# Editing an antibody Fv against a Providencia HEAT repeat protein

The target is a HEAT repeat domain-containing protein from Providencia, possibly a single domain of it: MDKVIVGMLTKLTFRVNDEIKIAAISALGDFKATIEYNDAIIRIIDLCQDPNKEVAVSAINTLSKLSIYFLHSSLPKH

The starting Fv, numbered sequentially along each chain: VH: QVQLQESGPGLVKPSQTLSLTCSFSGFSISEEGYDAGWIRQPSGKGLEWLAHIEFNDSKSYNPSLKSRLTISKDTSKNQVSLKITSVTAADTAVYFCARQTFSSTPFYDWGQGTLVTVSS VL: DIQMTQSTSSLSASVGDRVTITCRASQDVNDLFSWYQQKPGKAVKLLIYYTRRLQSGVPSRFSGSGSGTDYTLTISSLQQEDFATYFCLQNYDYPLTFGQGTKLEIK

Predicted structure:
Amino acid sequence: MDKVIVGMLTKLTFRVNDEIKIAAISALGDFKATIEYNDAIIRIIDLCQDPNKEVAVSAINTLSKLSIYFLHSSLPKH
Amino acid sequence: QVQLQESGPGLVKPSQTLSLTCSFSGFSISEEGYDAGWIRQPSGKGLEWLAHIEFNDSKSYNPSLKSRLTISKDTSKNQVSLKITSVTAADTAVYFCARQTFSSTPFYDWGQGTLVTVSS
Amino acid sequence: DIQMTQSTSSLSASVGDRVTITCRASQDVNDLFSWYQQKPGKAVKLLIYYTRRLQSGVPSRFSGSGSGTDYTLTISSLQQEDFATYFCLQNYDYPLTFGQGTKLEIK
Repeated sequence: MDKVIVGMLTKLTFRVNDEIKIAAISALGDFKATIEYNDAIIRIIDLCQDPNKEVAVSAINTLSKLSIYFLHSSLPKH
Repeated sequence: QVQLQESGPGLVKPSQTLSLTCSFSGFSISEEGYDAGWIRQPSGKGLEWLAHIEFNDSKSYNPSLKSRLTISKDTSKNQVSLKITSVTAADTAVYFCARQTFSSTPFYDWGQGTLVTVSS
Repeated sequence: DIQMTQSTSSLSASVGDRVTITCRASQDVNDLFSWYQQKPGKAVKLLIYYTRRLQSGVPSRFSGSGSGTDYTLTISSLQQEDFATYFCLQNYDYPLTFGQGTKLEIK
């Protein structure tokens, strides 16, 4: 289930419509499973260089959200 | 150390069913959630995508061959299979299996291919 | 179906040359585009995906560019081991389709 969702959202980031791209990028950032898929992370990194400033900002913010999941998943338990 | 290996009959007679198996080693298709596809190449020709199976068993087929193709997987054997019914000489090719992460990603890893000849 | 056209079927070049291989899609494929290398007797090797992203382990002399319908693979300084056939692929929509291939012959 999680893989299918991440794959669909990642593909939507390749759409011409920037509103759809931004929505897909943001949704990837809200989904913890995204960090398990290198293809999705690579795509978000590339989108940080998107010529549309709003897309690029969305991608940067999404990486910031996802970095919290990396920190949480690597933290030792009490 | 990820490896994909195709297995097939080598020679098939016209009108019979061609059965191919791809065995995966160095990873588990069930635990790692990969997608898989079959691609063929007739001698001296380009590559033709045949079929794709997703982690969730969703299947897609090349519409030019769709009625003759069946893709399936056996996660307990770490295998993906393709059947082509009613073969003709046009089905003579090298057959490759390959894996993807998602349907929109490239084919990251390929087998070496197996030649299937359709001849009387 | 999206047709992928590699207008050059065979290309001859010398070691050290800059080589450009082109591929045209019949419609915009939104950068869901990749390049592969095929050598006789070996598994097909991914070179470039998402139009310009270099696959791990692929030498940096390979690069990809393009957008929309027009895509290019470039080898900046051809090496002896680069003798092969090169294929493009679109991953935008089913059926997935490959270009016909460009055979690169080294003199």

All structures and effects on binding described here come from computed predictions, not from measurements.

## 1. What does histidine do in place of heavy Gly33?

The first step makes heavy Gly33His in CDR-H1, where the glycine only grazes target Lys3. The variant is superior to the starting design by the score and becomes the reference, the design on which later edits are made and judged.

His33 rests against target Lys3, shares a backbone hydrogen bond with it and hydrogen-bonds to target Tyr37. Light Tyr50 also gains contact with target Arg43. A polar ring probably helps by reaching surface that glycine, with no side chain, leaves uncovered.

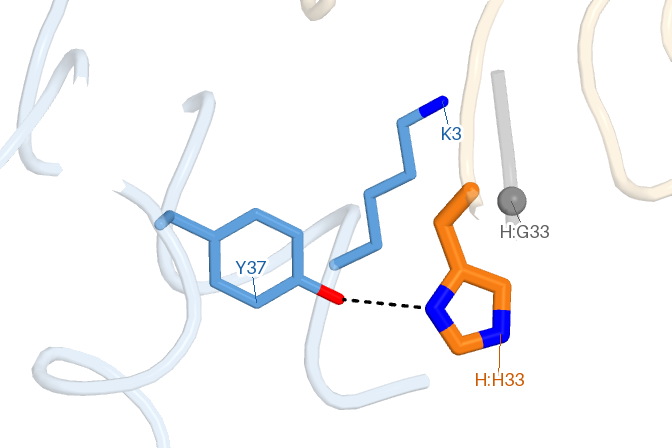
Heavy Gly33His beside target Lys3 and Tyr37, with the old side chain gray, the new one orange and the target's residues blue. Only one of the repeated predictions is pictured each time, with dashes for its possible hydrogen bonds; only those that persist from model to model count as bonds in the text.

## 2. How do heavy Ser103Asn and light Asn30Gly fare together?

Heavy Ser103 in CDR-H3 has no lasting contact with the target, while light Asn30 in CDR-L1 lies against target Phe14. With both edits, predicted binding is far weaker, and the reference stays.

The variant cannot be placed reliably on the target. Glycine may uncover Phe14 and loosen CDR-L1, or asparagine may disturb CDR-H3.

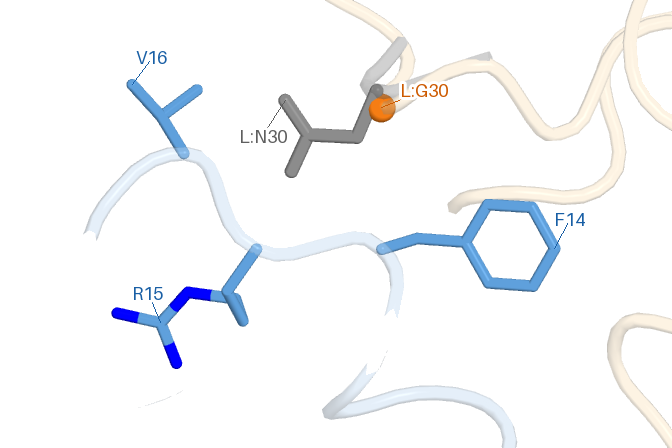
Light Asn30Gly, overlaid on the reference pose, near target Phe14, Arg15 and Val16.

## 3. What comes of heavy Thr101Gln with light Tyr50Trp?

Heavy Thr101 in CDR-H3 has a backbone hydrogen bond with target Lys3, and both touches and hydrogen-bonds to target Asp39. Light Tyr50 in CDR-L2 contacts target Phe14 and Arg43. The pair is superior by the score, and both edits enter the reference.

Gln101 keeps the Lys3 bond, lies against target Tyr37 and Asp39, and hydrogen-bonds to the backbone of target Asn38 and Asp39. Trp50 adds target Asp39 and Ile42 to the tyrosine's partners, although light Asp31 loses touch with Phe14. Both new side chains reach farther, and this step cannot divide the credit.

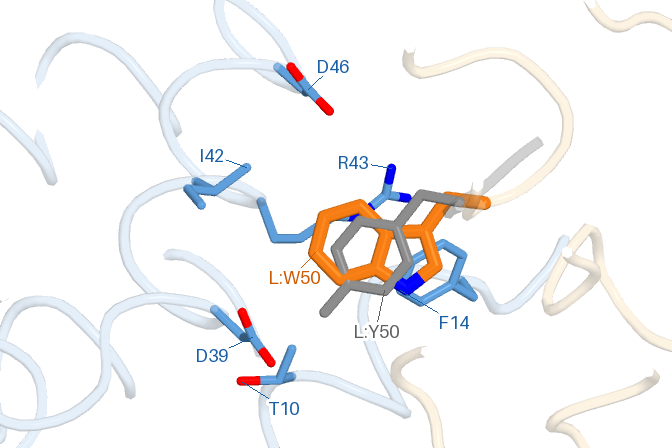
Light Tyr50Trp among target Phe14, Asp39, Ile42 and Arg43.

## 4. Does it matter which positive residue sits at light 52?

Light Arg52Lys keeps the charge of a CDR-L2 residue that makes no consistent target contact. The variant is far inferior by the score and is dropped.

No dependable binding arrangement emerges. The contacts do not explain why so conservative an edit costs so much.

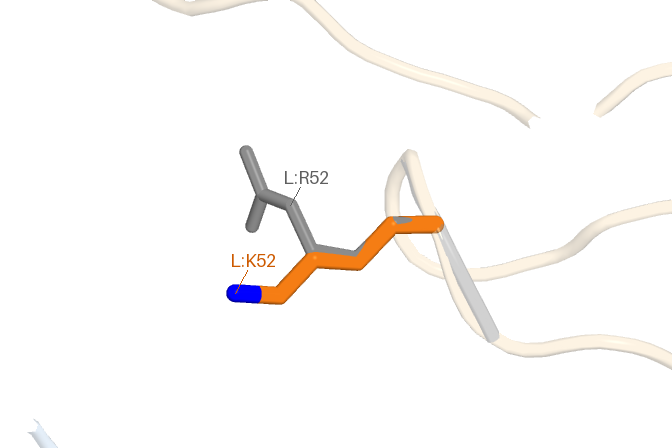
Light Arg52Lys, overlaid on the reference pose, with no target residue near enough to draw.

## 5. What happens with an aromatic ring at light 32?

Light Leu32Phe enlarges a CDR-L1 side chain that sits against target Lys11 and Phe14. Predicted binding is much weaker, so leucine stays.

Phe32 touches the same residues. Light Asp31 regains target Phe14, and heavy His33 shows a backbone hydrogen bond with target Lys3. However, target Lys11 loses its contact with heavy Ser104 and its backbone hydrogen bond with light Tyr92. The ring probably fits this spot less well than leucine and displaces its neighbors.

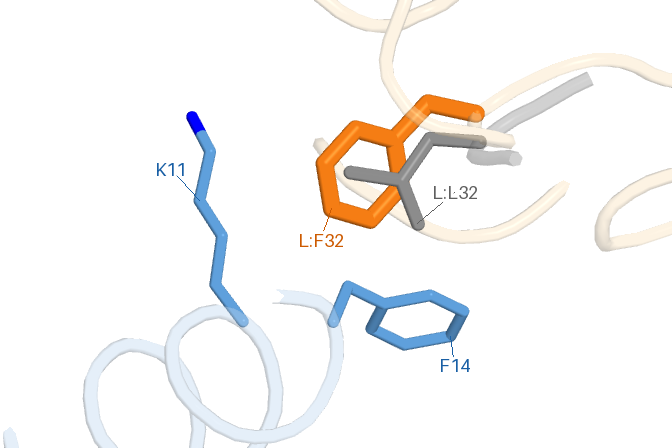
Light Leu32Phe next to target Lys11 and Phe14.

## 6. What follows from heavy His33Arg and light Leu32Tyr?

In the reference, heavy His33 leans on target Tyr37 and hydrogen-bonds to it, while light Leu32 meets target Lys11 and Phe14. The double edit is far inferior by the score, and neither change is kept.

The model finds no convincing placement. Tyrosine may share phenylalanine's poor fit at light 32, and arginine brings a positive charge near target Lys3. Either could be responsible.

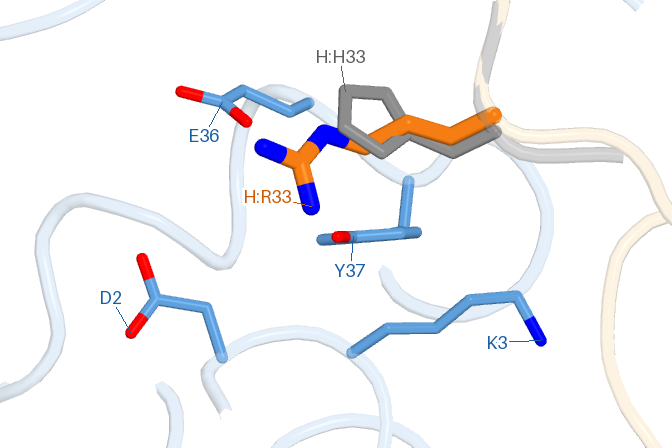
Heavy His33Arg, overlaid on the reference pose, near target Asp2, Lys3, Glu36 and Tyr37.

## 7. What if light 50 returns to tyrosine?

Light Trp50Tyr undoes half of step 3, replacing a ring that spans target Phe14, Asp39, Ile42 and Arg43. Predicted binding is weaker, and tryptophan remains.

Tyr50 touches only Phe14. Because this edit stands alone, it shows that tryptophan contributes in its own right, probably by bridging from Phe14 to the helix that carries Ile42 and Arg43.

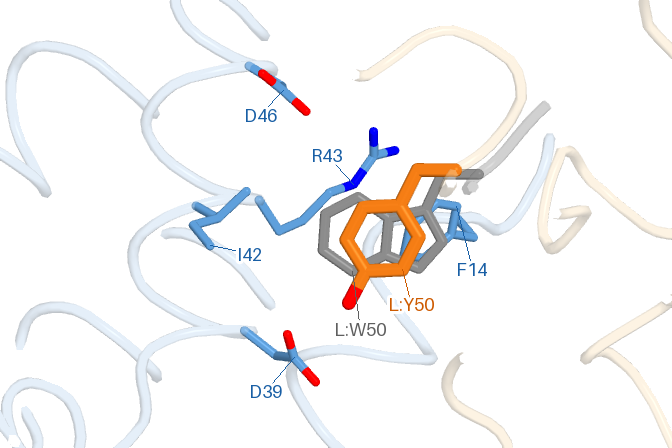
Light Trp50Tyr facing target Phe14, Asp39, Ile42 and Arg43.

## 8. How does the design respond to heavy Asn56Asp and Phe102Ala?

Heavy Asn56 in CDR-H2 just brushes target Met1. Heavy Phe102 in CDR-H3 nestles among target Lys3, Val6, Gly7, Tyr37 and Asp39. By the score, the variant is far inferior, leaving the reference unchanged.

Its position on the target is uncertain. Removing a large hydrophobic ring from between two target helices is the likelier cause, though the added charge at heavy 56 cannot be excluded.

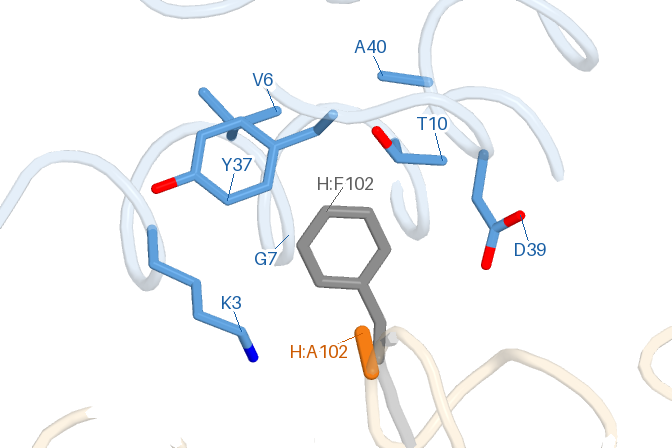
Heavy Phe102Ala, overlaid on the reference pose, amid target Lys3, Val6, Gly7, Tyr37 and Asp39.

## 9. What is the effect of heavy Ser104Asn with light Gln55Leu?

Heavy Ser104 in CDR-H3 touches target Lys11, whereas light Gln55 in CDR-L2 has no regular partner on the target. Predicted binding weakens, and both edits are discarded.

Asn104 still meets Lys11, light Tyr92 now presses against that lysine too, and Leu55 stays out of the interface. Asparagine may be too bulky here, but the contacts offer no clear explanation.

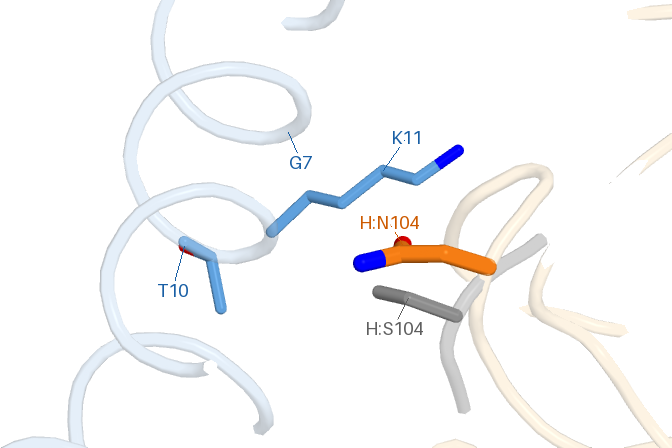
Heavy Ser104Asn near target Gly7, Thr10 and Lys11.

## 10. How does an acid compare with a ring at heavy 55?

Heavy Phe55Glu replaces a CDR-H2 residue that makes only glancing contact with target Lys3 in the reference. This variant is superior by the score and takes over as the reference.

Glu55 lies along Lys3. No salt bridge appears at this step, but a negative side chain plausibly suits the positive lysine better than a loosely placed hydrophobic ring does.

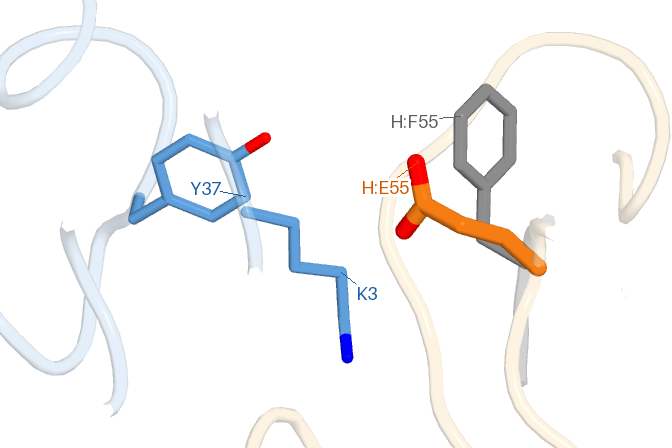
Heavy Phe55Glu beside target Lys3 and Tyr37.

## 11. What do heavy Gln101His and Phe102Asp do side by side?

Heavy Gln101 contacts target Lys3 and the stretch from Tyr37 to Asp39. Heavy Phe102 sits among target Lys3, Val6, Gly7, Tyr37 and Asp39. Predicted binding falls steeply, and the reference holds.

No trustworthy complex is predicted. Aspartate would put a negative charge into a partly hydrophobic site beside target Asp39, and histidine may be unable to reproduce glutamine's hydrogen bonds.

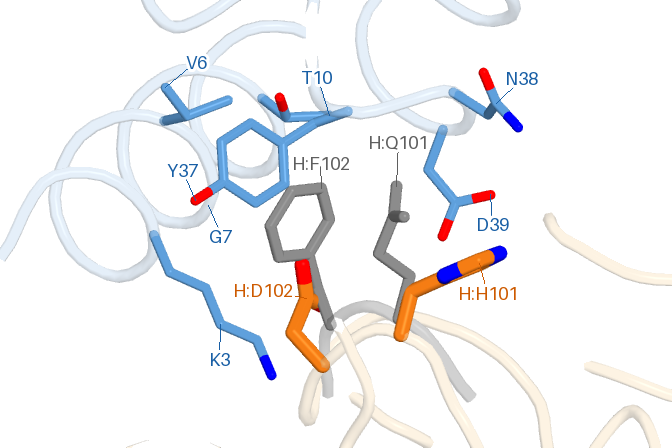
Heavy Gln101His and Phe102Asp near target Lys3, Val6, Tyr37, Asn38 and Asp39.

## 12. Where do heavy Phe102Tyr and light Leu32Val lead?

One edit adds a hydroxyl to the heavy-chain ring lodged by target Val6, Gly7 and Tyr37. The other shortens the light-chain leucine against target Lys11 and Phe14. The result is far inferior by the score and is set aside.

The Fv has no well-defined placement. The hydroxyl may lack room, or valine may fall short of its partners. Both sites could depend on exact shape, though this step isolates neither.

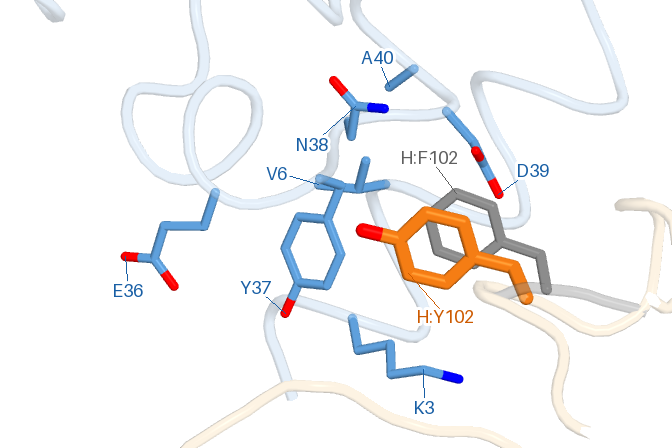
Heavy Phe102Tyr, overlaid on the reference pose, near target Lys3, Val6, Tyr37 and Asp39.

## 13. How does light Trp50Tyr behave alongside heavy Glu55?

The edit from step 7 is made on the newer reference, where light Trp50 still covers target Phe14, Asp39, Ile42 and Arg43. Predicted binding is far weaker, so tryptophan is retained.

The Fv shifts on the target, Tyr50 has no stable contact, and heavy His33 loses a contact with target Glu36. This suggests that the larger ring helps hold the whole Fv in position.

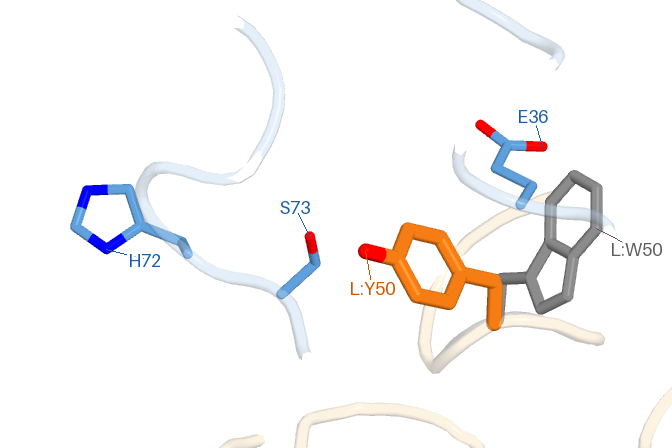
Light Trp50Tyr, with the earlier binder overlaid on the variant's pose, near target Glu36, His72 and Ser73.

## 14. What results from heavy Asp35Lys and Phe102Leu?

Heavy Asp35 in CDR-H1 forms a salt bridge with target Lys3, which heavy Phe102 also touches from its site by target Val6, Gly7 and Tyr37. The score rates this variant far inferior, and it goes no further.

The prediction settles on no reliable arrangement. Reversing the charge probably turns attraction to Lys3 into repulsion, while leucine may underfill the space the ring occupied.

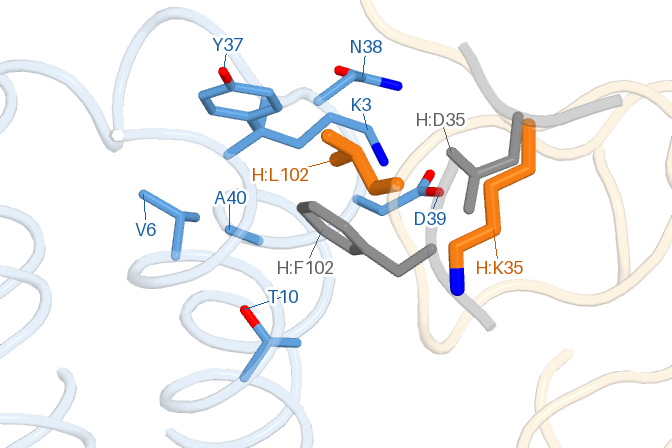
Heavy Asp35Lys and Phe102Leu, overlaid on the reference pose, near target Lys3, Val6, Tyr37 and Asp39.

## 15. What about heavy Gln101Lys with light Arg53Ser?

Heavy Gln101 hydrogen-bonds with target Lys3 and with the backbone of target Asn38 and Asp39. Light Arg53 in CDR-L2 lies on target Ile42 and forms a salt bridge with target Asp46. Predicted binding is much weaker, so both residues stay as they were.

How the variant would sit is unclear. Serine can supply neither arginine's reach nor its charge. Lysine might seem a match for Asp39, but it also brings positive charge near Lys3, and its own effect is unknown.

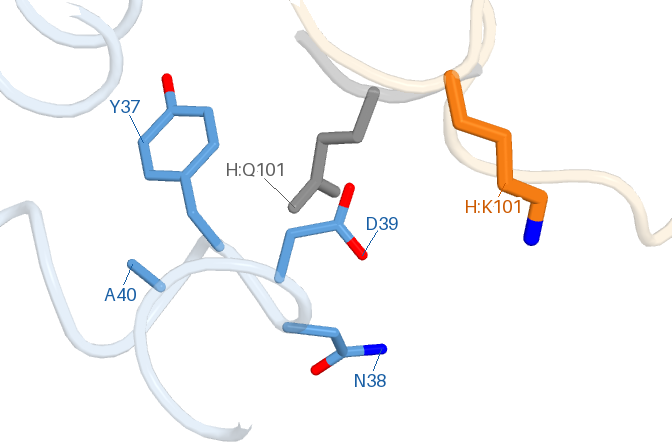
Heavy Gln101Lys near target Tyr37, Asn38, Asp39 and Ala40.

## 16. What changes with heavy Tyr34Trp and light Tyr92Leu?

Heavy Tyr34 in CDR-H1 scarcely reaches target Lys3, and light Tyr92 in CDR-L3 has a backbone hydrogen bond with target Lys11. Predicted binding is about the same, and the reference is kept.

Trp34 remains peripheral and Leu92 preserves the bond. Heavy His33 trades its contact with target Glu36 for a backbone hydrogen bond with Lys3. The edits are probably tolerated because neither position relies much on its side chain for contact.

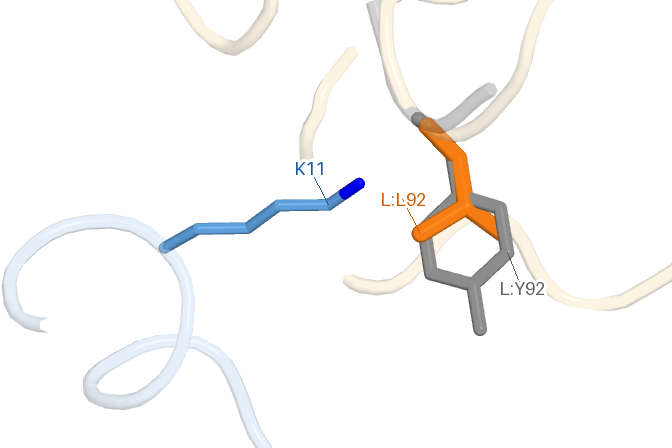
Light Tyr92Leu beside target Lys11.

## 17. How do heavy Gln101Thr and Ser104Ala play out?

Heavy Gln101, which contacts target Lys3, Tyr37, Asn38 and Asp39, reverts to threonine. Heavy Ser104, against target Lys11, loses its hydroxyl. The pair is superior by the score and becomes the reference.

Thr101 keeps the backbone hydrogen bond with Lys3, and again touches and hydrogen-bonds to Asp39. Ala104 still meets Lys11. Heavy Phe102 gains target Thr10, while heavy His33 loses target Glu36. The smaller side chains may let CDR-H3 seat more closely, but neither edit can take the credit alone.

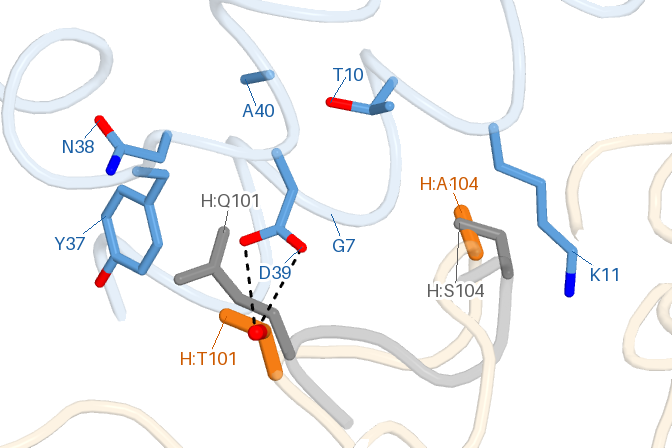
Heavy Gln101Thr and Ser104Ala near target Gly7, Thr10, Lys11, Tyr37 and Asp39.

## What does this target want from a binder?

The best design is the one from step 17: VH: QVQLQESGPGLVKPSQTLSLTCSFSGFSISEEHYDAGWIRQPSGKGLEWLAHIEENDSKSYNPSLKSRLTISKDTSKNQVSLKITSVTAADTAVYFCARQTFSATPFYDWGQGTLVTVSS VL: DIQMTQSTSSLSASVGDRVTITCRASQDVNDLFSWYQQKPGKAVKLLIYWTRRLQSGVPSRFSGSGSGTDYTLTISSLQQEDFATYFCLQNYDYPLTFGQGTKLEIK

It differs from the start by heavy Gly33His, Phe55Glu and Ser104Ala and by light Tyr50Trp. Its predicted binding is far stronger, and its interface is modelled with confidence.

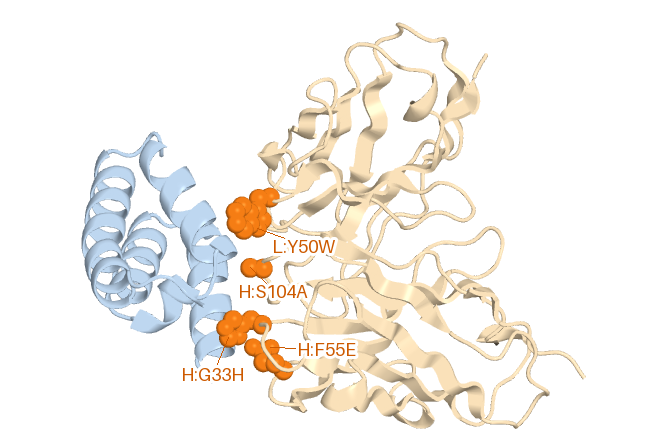
The whole final complex, with the target pale blue, the binder pale orange and the side chains that differ from the start as orange spheres.

The predictions favor acids around target Lys3, which forms salt bridges with heavy Asp35, Glu54 and Glu55 in the final model. Nearby, they favor histidine at heavy 33 against target Tyr37. Heavy Phe102 fills the site between target Gly7, Thr10 and Tyr37, and every replacement fares badly, though each comes with a second edit. Target Asp39 takes hydrogen bonds from neutral polar side chains, heavy Thr101 and Tyr108, with glutamine also workable at heavy 101.

Around target Lys11 and Phe14, the favored residues are a small one at heavy 104, leucine at light 32 and asparagine at light 30. Tryptophan at light 50 has the clearest support, linking target Phe14 to Ile42 and Arg43, and light Arg53 supplies the positive charge for target Asp46.

The predictions argue against a ring at light 32, tyrosine at light 50 and lysine at light 52. Less firmly, since the evidence comes from paired edits, they discourage positive charge near target Lys3, replacing heavy Phe102 and removing the salt bridge to target Asp46.